Client: The target is a DUF3291 domain-containing protein from Actinomycetes: MPTLPWIPAAQAAPTSEVVVMASRFRVRGLRHVLLFFIDSMRVLAQMRKADGAVGVSLVAHPLRREFATLSAWRDRAALDAAVRGEPHRSVMRRQRAAMADSAFRFWTTPAESLPLT

The starting nanobody, numbered sequentially, is: DVQLVESGGGLVQAGGSLRLSCAASGFTIDEYMMYWGRQAPGKGREWVSGIYVFVGVTAYASSVKGRFTISRDNAKNTLYLQMNNLKPEDTALYYCARDGYEDPYYHYWGQGTQVTVSS

Modelled complex:
């Protein structure tokens, strides 16, 4: 079960192609988990409100020190603009020392394939 | 090289079941977006089901929801599609696919396995 289930933003036509970003983060120790989770929630709130956002979700596994996010965007330009914005930029800088690893994946998919339903 | 090899298709009567397999090589399937699509004769490609990378959420096209189940076995590096209560309109070439990694507009897919459902 996702910790934050799919939260839609702007509507997209079911057959329209959207750009999806998936991320996974692991923090170095359990002492970092709470702050990272709070920062993750702030970032997702920003991304949900960003121009071109279609939706977001989050899965947190605190005891494994892992967090995974999913976001969908109207196009790549909308995604790029949101990633460069605040608080995403500042959170990534602040959390760099606490982070053990990270991974990102990007793809396009029809909007109807999003896990919202 | 990335390779996806589908198997498990065949001829089945309506109401029957089939389990498709997609053996992946050249990459580890739990690190990428994996999905099934299908193409019926004379029609375009249709997205069927996927497992979203990292978050692990599964999603289904409305036409198959409740009848099809996507799953994976990371130890065997294999993706599955369990198809139950098959209908003649499910007749299609079924293929598995992977995202393009850093280029969201490239997709890798296999040659597919034929599923034919007779009434």
């Amino acid at each position: 079960m996702p910790t934050l289930p799919w939260i839609p933003a702007a509507q997209a036509a079911p057959t329209s192609e959207v750009v999806v970003m998936a991320s996974r983060f692991r923090v170095r120790g359990l002492r970092h988990v709470l702050l990272f989770f709070i920062d993750s929630m702030r970032v997702l709130a920003q991304m949900r409100k960003a121009d071109g956002a279609v939706g977001v979700s989050l899965v947190a596994h605190p005891l494994r020190r892992e967090f995974a996010t999913l976001s969908a965007w109207r196009d790549r330009a909308a995604l790029d603009a949101a990633v460069r914005g605040e608080p995403h930029r500042s959170v990534m800088r602040r959390q760099r020392a606490a982070m053990a690893d990270s991974a990102f994946r990007f793809w396009t998919t029809p909007a109807e394939s999003l896990p919202l339903t | 090289d990335v390779q996806l090899v589908e198997s498990g298709g065949g001829l089945v009567q309506a109401g029957g079941s089939l389990r498709l397999s997609c053996a992946a090589s050249g990459f580890t399937i739990d690190e990428y977006m994996m999905y099934w699509g299908r193409q019926a004769p004379g029609k375009g490609r249709e997205w069927v089901s996927g497992i979203y990378v990292f978050v692990g959420v599964t999603a289904y096209a409305s036409s198959v929801k409740g009848r099809f189940t996507i799953s994976r076995d990371n130890a065997k590096n294999t993706l599955y599609l369990q198809m139950n209560n098959l209908k003649p309109e499910d007749t299609a070439l079924y293929y598995c696919a992977r995202d393009g990694y850093e280029d969201p507009y490239y997709h890798y897919w296999g040659q597919g396995t034929q599923v034919t459902v007779s009434s």

Consultant: The structures and binding effects here are model predictions, so experiments might show something different.

Client: Take p.Val57Ile with p.Tyr105Phe. Binder Val57 grazes target Pro115, and binder Tyr105 rests against target Thr108. This variant and the start bind about equally: true or false?

Consultant: False; predicted binding is far worse, with no reliable pose. Losing the tyrosine hydroxyl may matter, but neither mutation is tested alone.

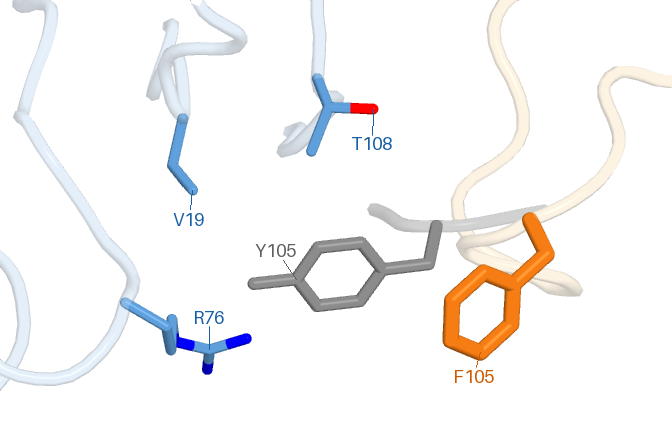
Overlaid on the starting pose, p.Tyr105Phe (old side chain gray, new orange) sits by target Val19, Arg76 and Thr108 (blue). The close-ups each come from a single predicted structure, whose polar contacts are dashed; the description keeps to bonds found in a majority of the models.

Client: Binder Glu31 forms salt bridges with target Arg24 and Arg105, and binder Tyr101 touches the latter. Would I regret ordering p.Glu31Tyr with p.Tyr101Arg?

Consultant: Probably; modelled binding gets much worse, and placement is uncertain. Removing an acid and adding a positive charge near two arginines plausibly turns attraction into repulsion.

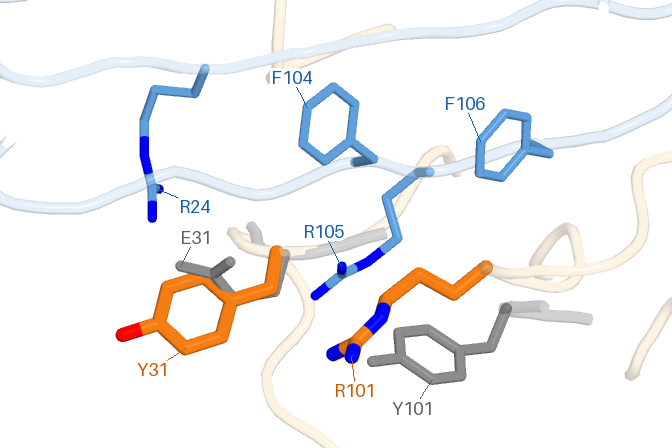
Overlay of p.Glu31Tyr and p.Tyr101Arg near target Arg24 and Arg105.

Client: Binder Val53 touches target Arg105 and Trp107, binder Phe54 covers target strand residues Ala22–Arg24 and Ala103–Arg105, and binder His107 hydrogen-bonds to target Thr108. Is binding impaired by p.Glu31Asp, p.Val53Thr, p.Phe54Leu and p.His107Arg?

Consultant: Yes, severely, in the prediction. Without a dependable structure, the four effects cannot be untangled.

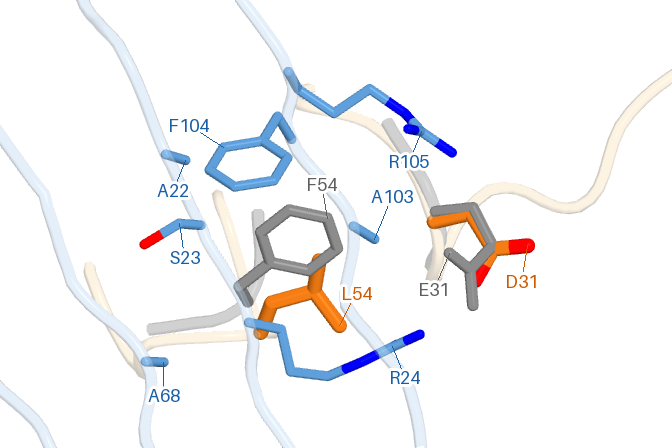
Overlay of p.Phe54Leu and p.Glu31Asp near target Ala22, Arg24 and Arg105.

Client: Binder Tyr32 touches target Arg105; binder Tyr52 meets target Leu70, Trp107 and Pro115 and hydrogen-bonds to Ser113. Would you keep or drop p.Tyr32Arg, p.Tyr52Trp, p.Val57Tyr and p.Tyr101Phe?

Consultant: Drop them; predicted binding suffers greatly, and no clear pose emerges. Two larger side chains may overcrowd CDR2, the second binding loop.

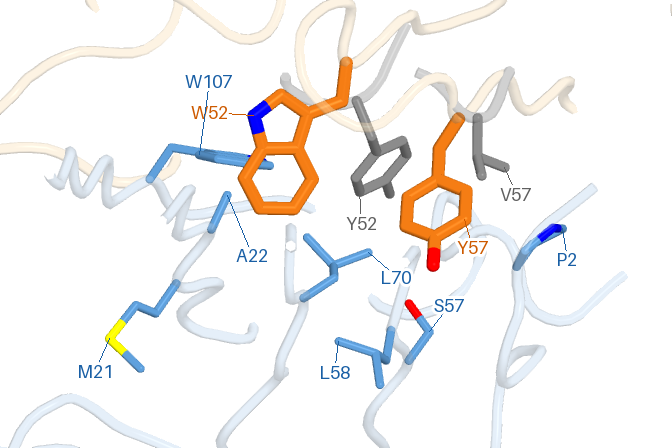
Overlay of p.Tyr52Trp and p.Val57Tyr near target Leu70 and Trp107.

Client: Binder Ala59 just brushes target Ser113. Does p.Ala59Trp, with p.Phe54His over the strands, make the binder stickier?

Consultant: No, far less sticky by prediction, with no settled placement. Histidine may be too polar for that patch, or tryptophan too large for its spot.

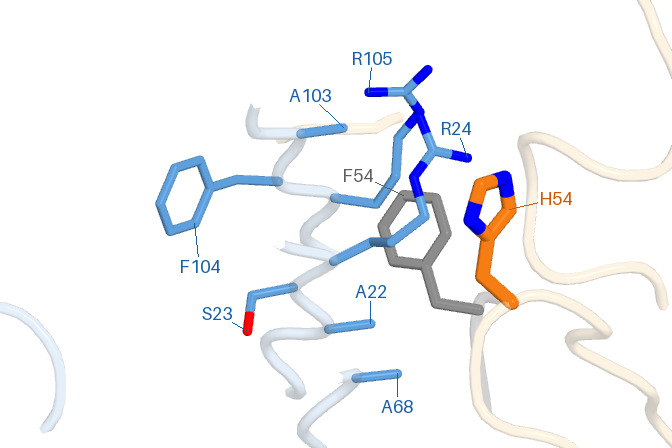
Overlay of p.Phe54His near target Ala22, Ala68 and Ala103.

Client: Binder Val55 nestles against target Val59 and Ala68. Does p.Val55Tyr, with p.Tyr105Trp beside target Thr108, bring stronger binding?

Consultant: No, computed binding weakens sharply. The pose is unresolved, but both larger residues could lack room.

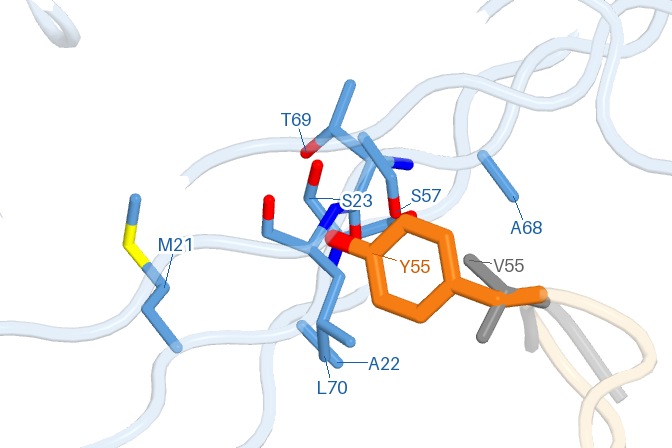
Overlay of p.Val55Tyr near target Ala68 and Leu70.

Client: Next, p.Glu31Asp shortens the salt-bridging acid, and p.Tyr106Arg replaces a residue without lasting target contact. Binding stays about equal: true or false?

Consultant: False; it is predicted to be far worse, without a trustworthy pose. Aspartate may reach the target's arginines poorly, or the added arginine may repel them.

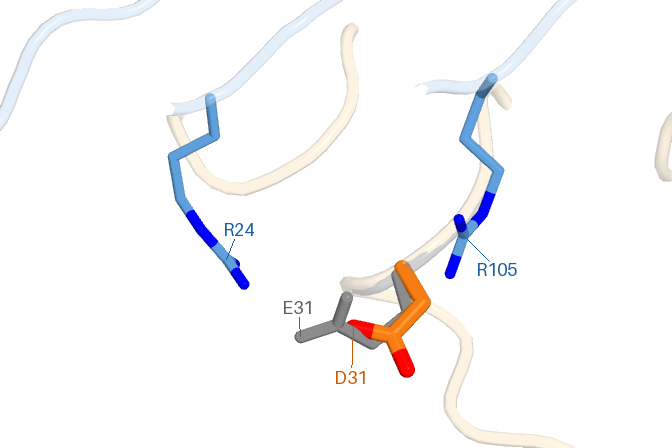
Overlay of p.Glu31Asp near target Arg24 and Arg105.

Client: Would I regret p.Val57Ala with p.Tyr101Gly, trimming the residues that meet target Pro115 and Arg105?

Consultant: No, predicted binding improves, making this the current lead. Binder Ala57 has no persistent contact, but binder Gly101 forms a backbone-to-backbone hydrogen bond with target Phe106, and binder Glu102 gains a backbone hydrogen bond to target Arg76. Glycine's flexibility may let CDR3 settle closer, though either mutation could contribute.

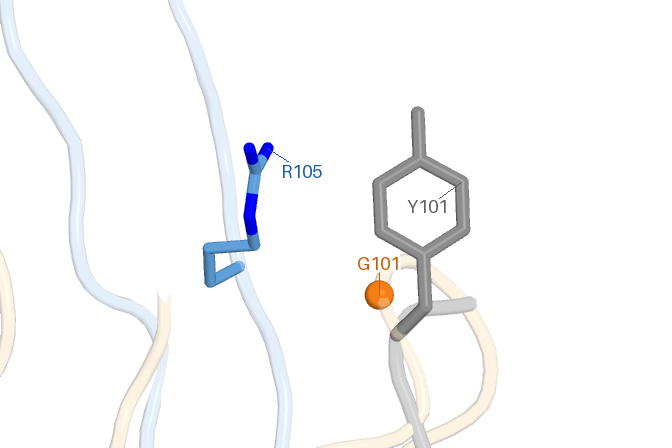
Close-up of p.Tyr101Gly beside target Arg105.

Client: In this lead, binder Tyr105 touches target Val19, Arg76 and Thr108, while binder Val53 still meets target Arg105 and Trp107. Is binding impaired by p.Val53Trp with p.Tyr105Leu?

Consultant: Yes, heavily, in the model, leaving no convincing pose. Tryptophan may not fit valine's space, and leucine gives up a flat packing surface.

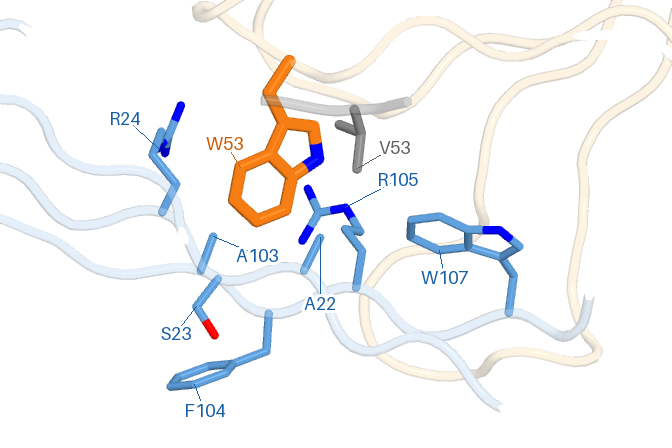
Close-up of p.Val53Trp beside target Arg105 and Trp107.

Client: Binder Asp99 lies against target Arg105 and Trp107, and binder Phe54 still spans the strands. Keep or drop p.Phe54Leu with p.Asp99Ser?

Consultant: Drop it; expected binding suffers badly. Leucine retains the ring's partners, and serine touches target Trp107 and hydrogen-bonds to Thr108's backbone. However, binder Gly101 loses its backbone bond, and binder Tyr32 and Val55 lose target Arg105 and Val59 respectively. These indirect losses may outweigh the gain.

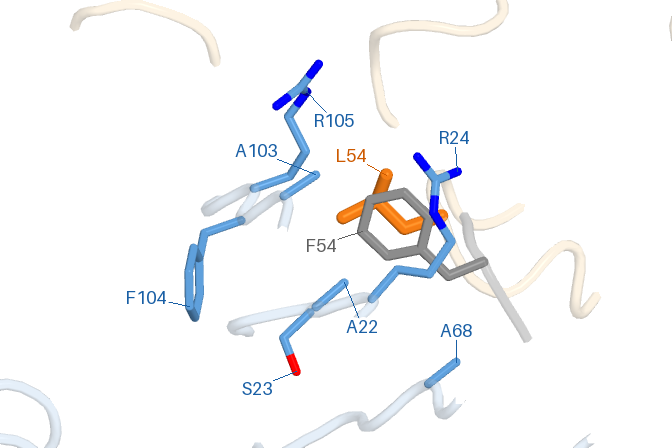
Close-up of p.Phe54Leu beside target Ala22, Arg24 and Arg105.

Client: Does p.Gly101Glu, at the backbone bond to target Phe106, with p.Tyr105Phe, beside target Val19, make the binder stickier?

Consultant: No, much less sticky as modelled, with placement unclear. The loop may need glycine's flexibility, tyrosine's hydroxyl, or both.

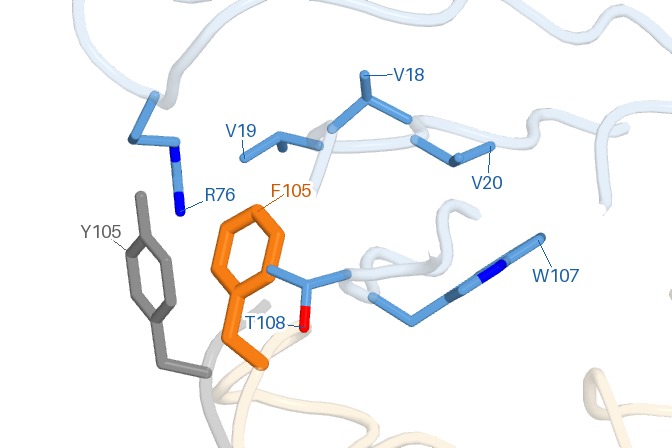
Overlay of p.Tyr105Phe near target Val19, Arg76 and Thr108.

Client: Binder Val55 now touches target Val59, Ala68 and Leu70. Do p.Phe54Gln, p.Val55Ile, p.Gly101Glu and p.Tyr105Thr bring stronger binding than the current lead's?

Consultant: No, predicted binding falls steeply, and no firm pose results. Replacing two packing rings with polar side chains could cost hydrophobic contact.

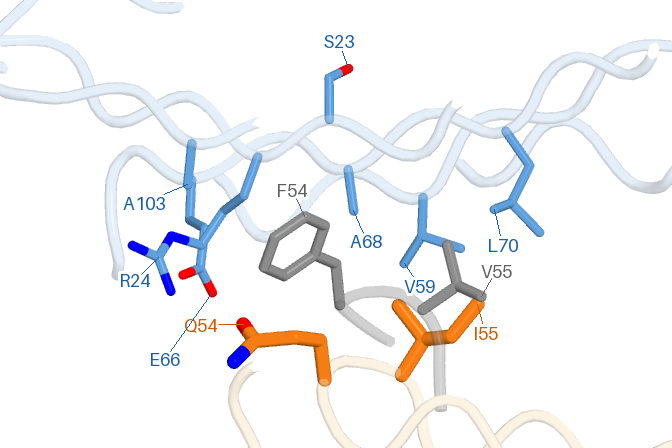
Overlay of p.Phe54Gln and p.Val55Ile near target Arg24, Val59 and Leu70.

Client: Binder Met33 and Asp99 touch target Trp107, and binder His107 bonds to target Thr108's backbone. With p.Met33Ala, p.Phe54Ile, p.Asp99Ser and p.His107Arg, binding roughly matches the current lead's: true or false?

Consultant: False; this variant is predicted to bind better and becomes the current lead. Alanine still touches target Trp107, serine grazes it, isoleucine covers target Ala22–Arg24 and Arg105, and arginine hydrogen-bonds to target Thr108.

Binder Tyr35 gains a hydrogen bond to target Thr108's backbone, binder Tyr52 trades target Leu70 and Ser113's backbone for packing and hydrogen bonding with Thr109, and binder Tyr32 leaves target Arg105. Smaller side chains may let the binder reseat. The serine and arginine also appeared in losing variants, so context seems important, and no single mutation earns the credit.

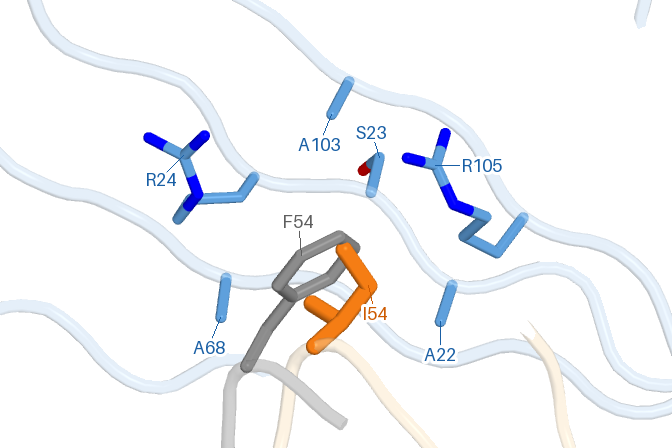
Close-up of p.Phe54Ile beside target Ala22, Arg24 and Arg105.

Client: Now binder Glu31 has a backbone bond to target Arg105, binder Val55 touches target Leu70, and binder Pro104 and Tyr105 both meet target Val19 and Arg76. Would I regret p.Glu31Trp, p.Val55Tyr, p.Pro104Asn and p.Tyr105Thr?

Consultant: Probably; computed binding gets far worse, with no credible pose. Losing proline and tyrosine may undo CDR3's shape and packing.

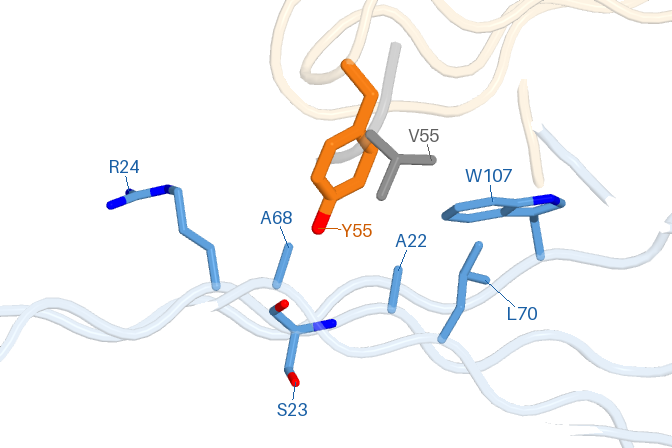
Overlay of p.Val55Tyr near target Ala68, Leu70 and Trp107.

Client: Binder Ala33 touches target Trp107, binder Gly101 skims target Phe106, and binder Tyr35 and Tyr105 bond to the target backbone at Thr108 and Arg76. Is binding impaired by p.Ala33Met, p.Tyr35Asn, p.Gly101Ile and p.Tyr105Arg?

Consultant: Yes, the predicted loss is large. The geometry is uncertain, but both tyrosine bonds may vanish, and isoleucine could constrain the loop.

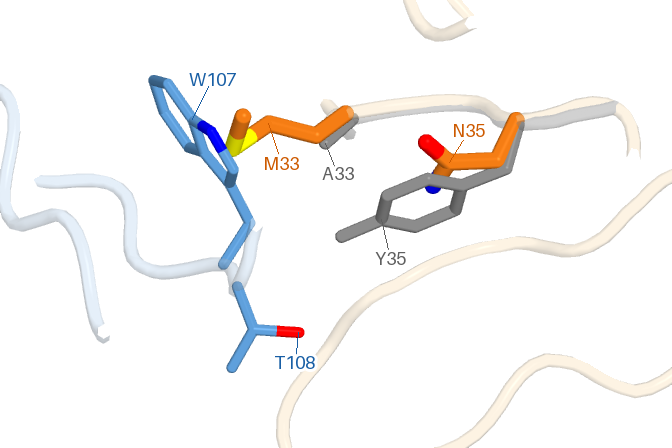
Overlay of p.Ala33Met and p.Tyr35Asn near target Trp107 and Thr108.

Client: Binder Tyr52 hydrogen-bonds to target Thr109, and binder Val53 contacts target Arg105 and Trp107. Keep or drop p.Tyr52Phe with p.Val53Ile?

Consultant: Drop it; modelled binding suffers greatly. Phenylalanine keeps target Trp107 and Leu116 but loses Thr109, isoleucine makes no stable contact, and binder Val55 leaves target Leu70. Although binder Tyr35 gains contact with target Trp107, the hydroxyl and valine's fit may matter more.

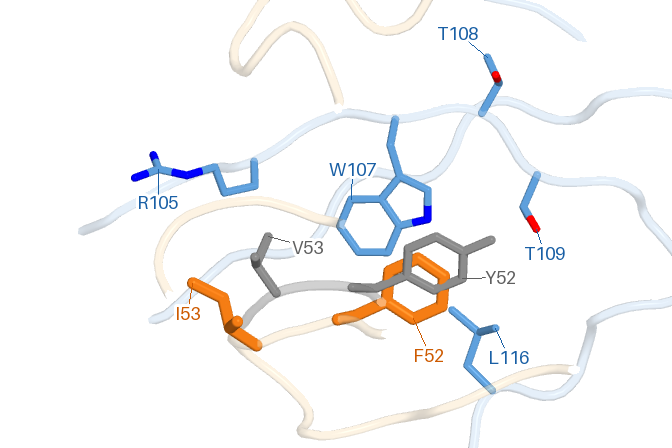
Close-up of p.Tyr52Phe and p.Val53Ile beside target Arg105, Trp107 and Thr109.

Client: Does p.Ile54Phe, over the strands, with p.Arg107Asp, at the bond to target Thr108, make the binder stickier?

Consultant: No, it is predicted to be less sticky. Phenylalanine adds target Ala103 and Phe104, and binder Glu31 regains a salt bridge, but aspartate makes no lasting contact and binder Tyr35 and Tyr52 lose their hydrogen bonds. Broader packing apparently cannot replace those bonds.

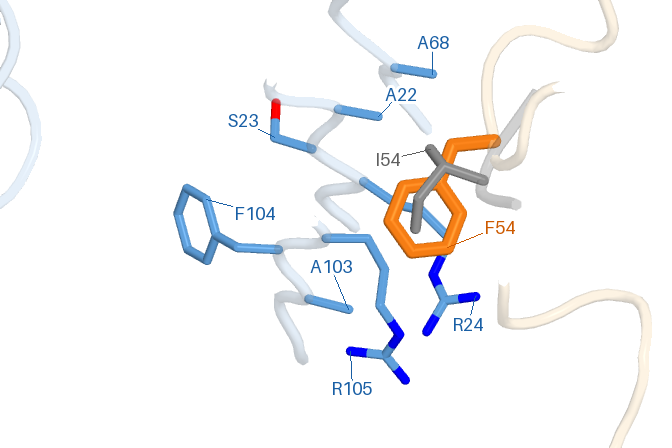
Close-up of p.Ile54Phe beside target Ala103, Phe104 and Arg105.

Client: Which design is best overall?

Consultant: The current lead, carrying p.Met33Ala, p.Phe54Ile, p.Val57Ala, p.Asp99Ser, p.Tyr101Gly and p.His107Arg. It has a confidently modelled interface and far better predicted binding than the start: DVQLVESGGGLVQAGGSLRLSCAASGFTIDEYAMYWGRQAPGKGREWVSGIYVIVGATAYASSVKGRFTISRDNAKNTLYLQMNNLKPEDTALYYCARSGGEDPYYRYWGQGTQVTVSS

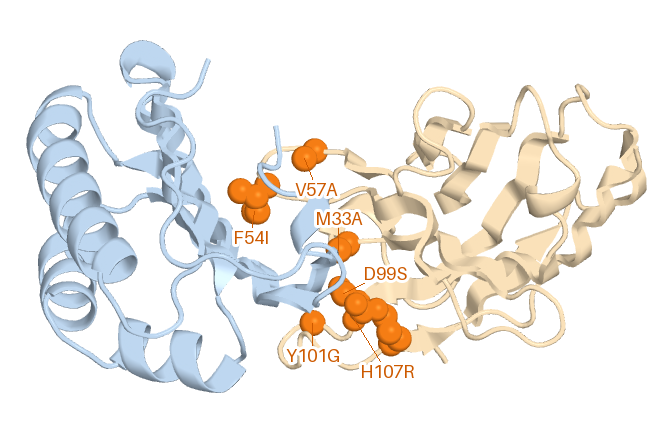
The final complex shows the target pale blue, the binder pale orange and the mutated side chains as orange spheres.

Client: What does this target want from a binder?

Consultant: The predictions favor compact hydrophobic side chains against its strands, as at binder Ala33, Val53, Ile54 and Val55, with small residues at binder positions 57, 99 and 101. They favor hydrogen bonds to target Thr108 and Thr109 from binder Tyr35, Arg107 and Tyr52, plus binder Pro104 and Tyr105 against target Val19 and Arg76.

They disfavor bulky aromatics at binder positions 53 and 55, polar residues or leucine at 54, and replacing binder Glu31, Tyr52, Gly101 or Tyr105. Since every variant combines mutations, these individual preferences remain inferences.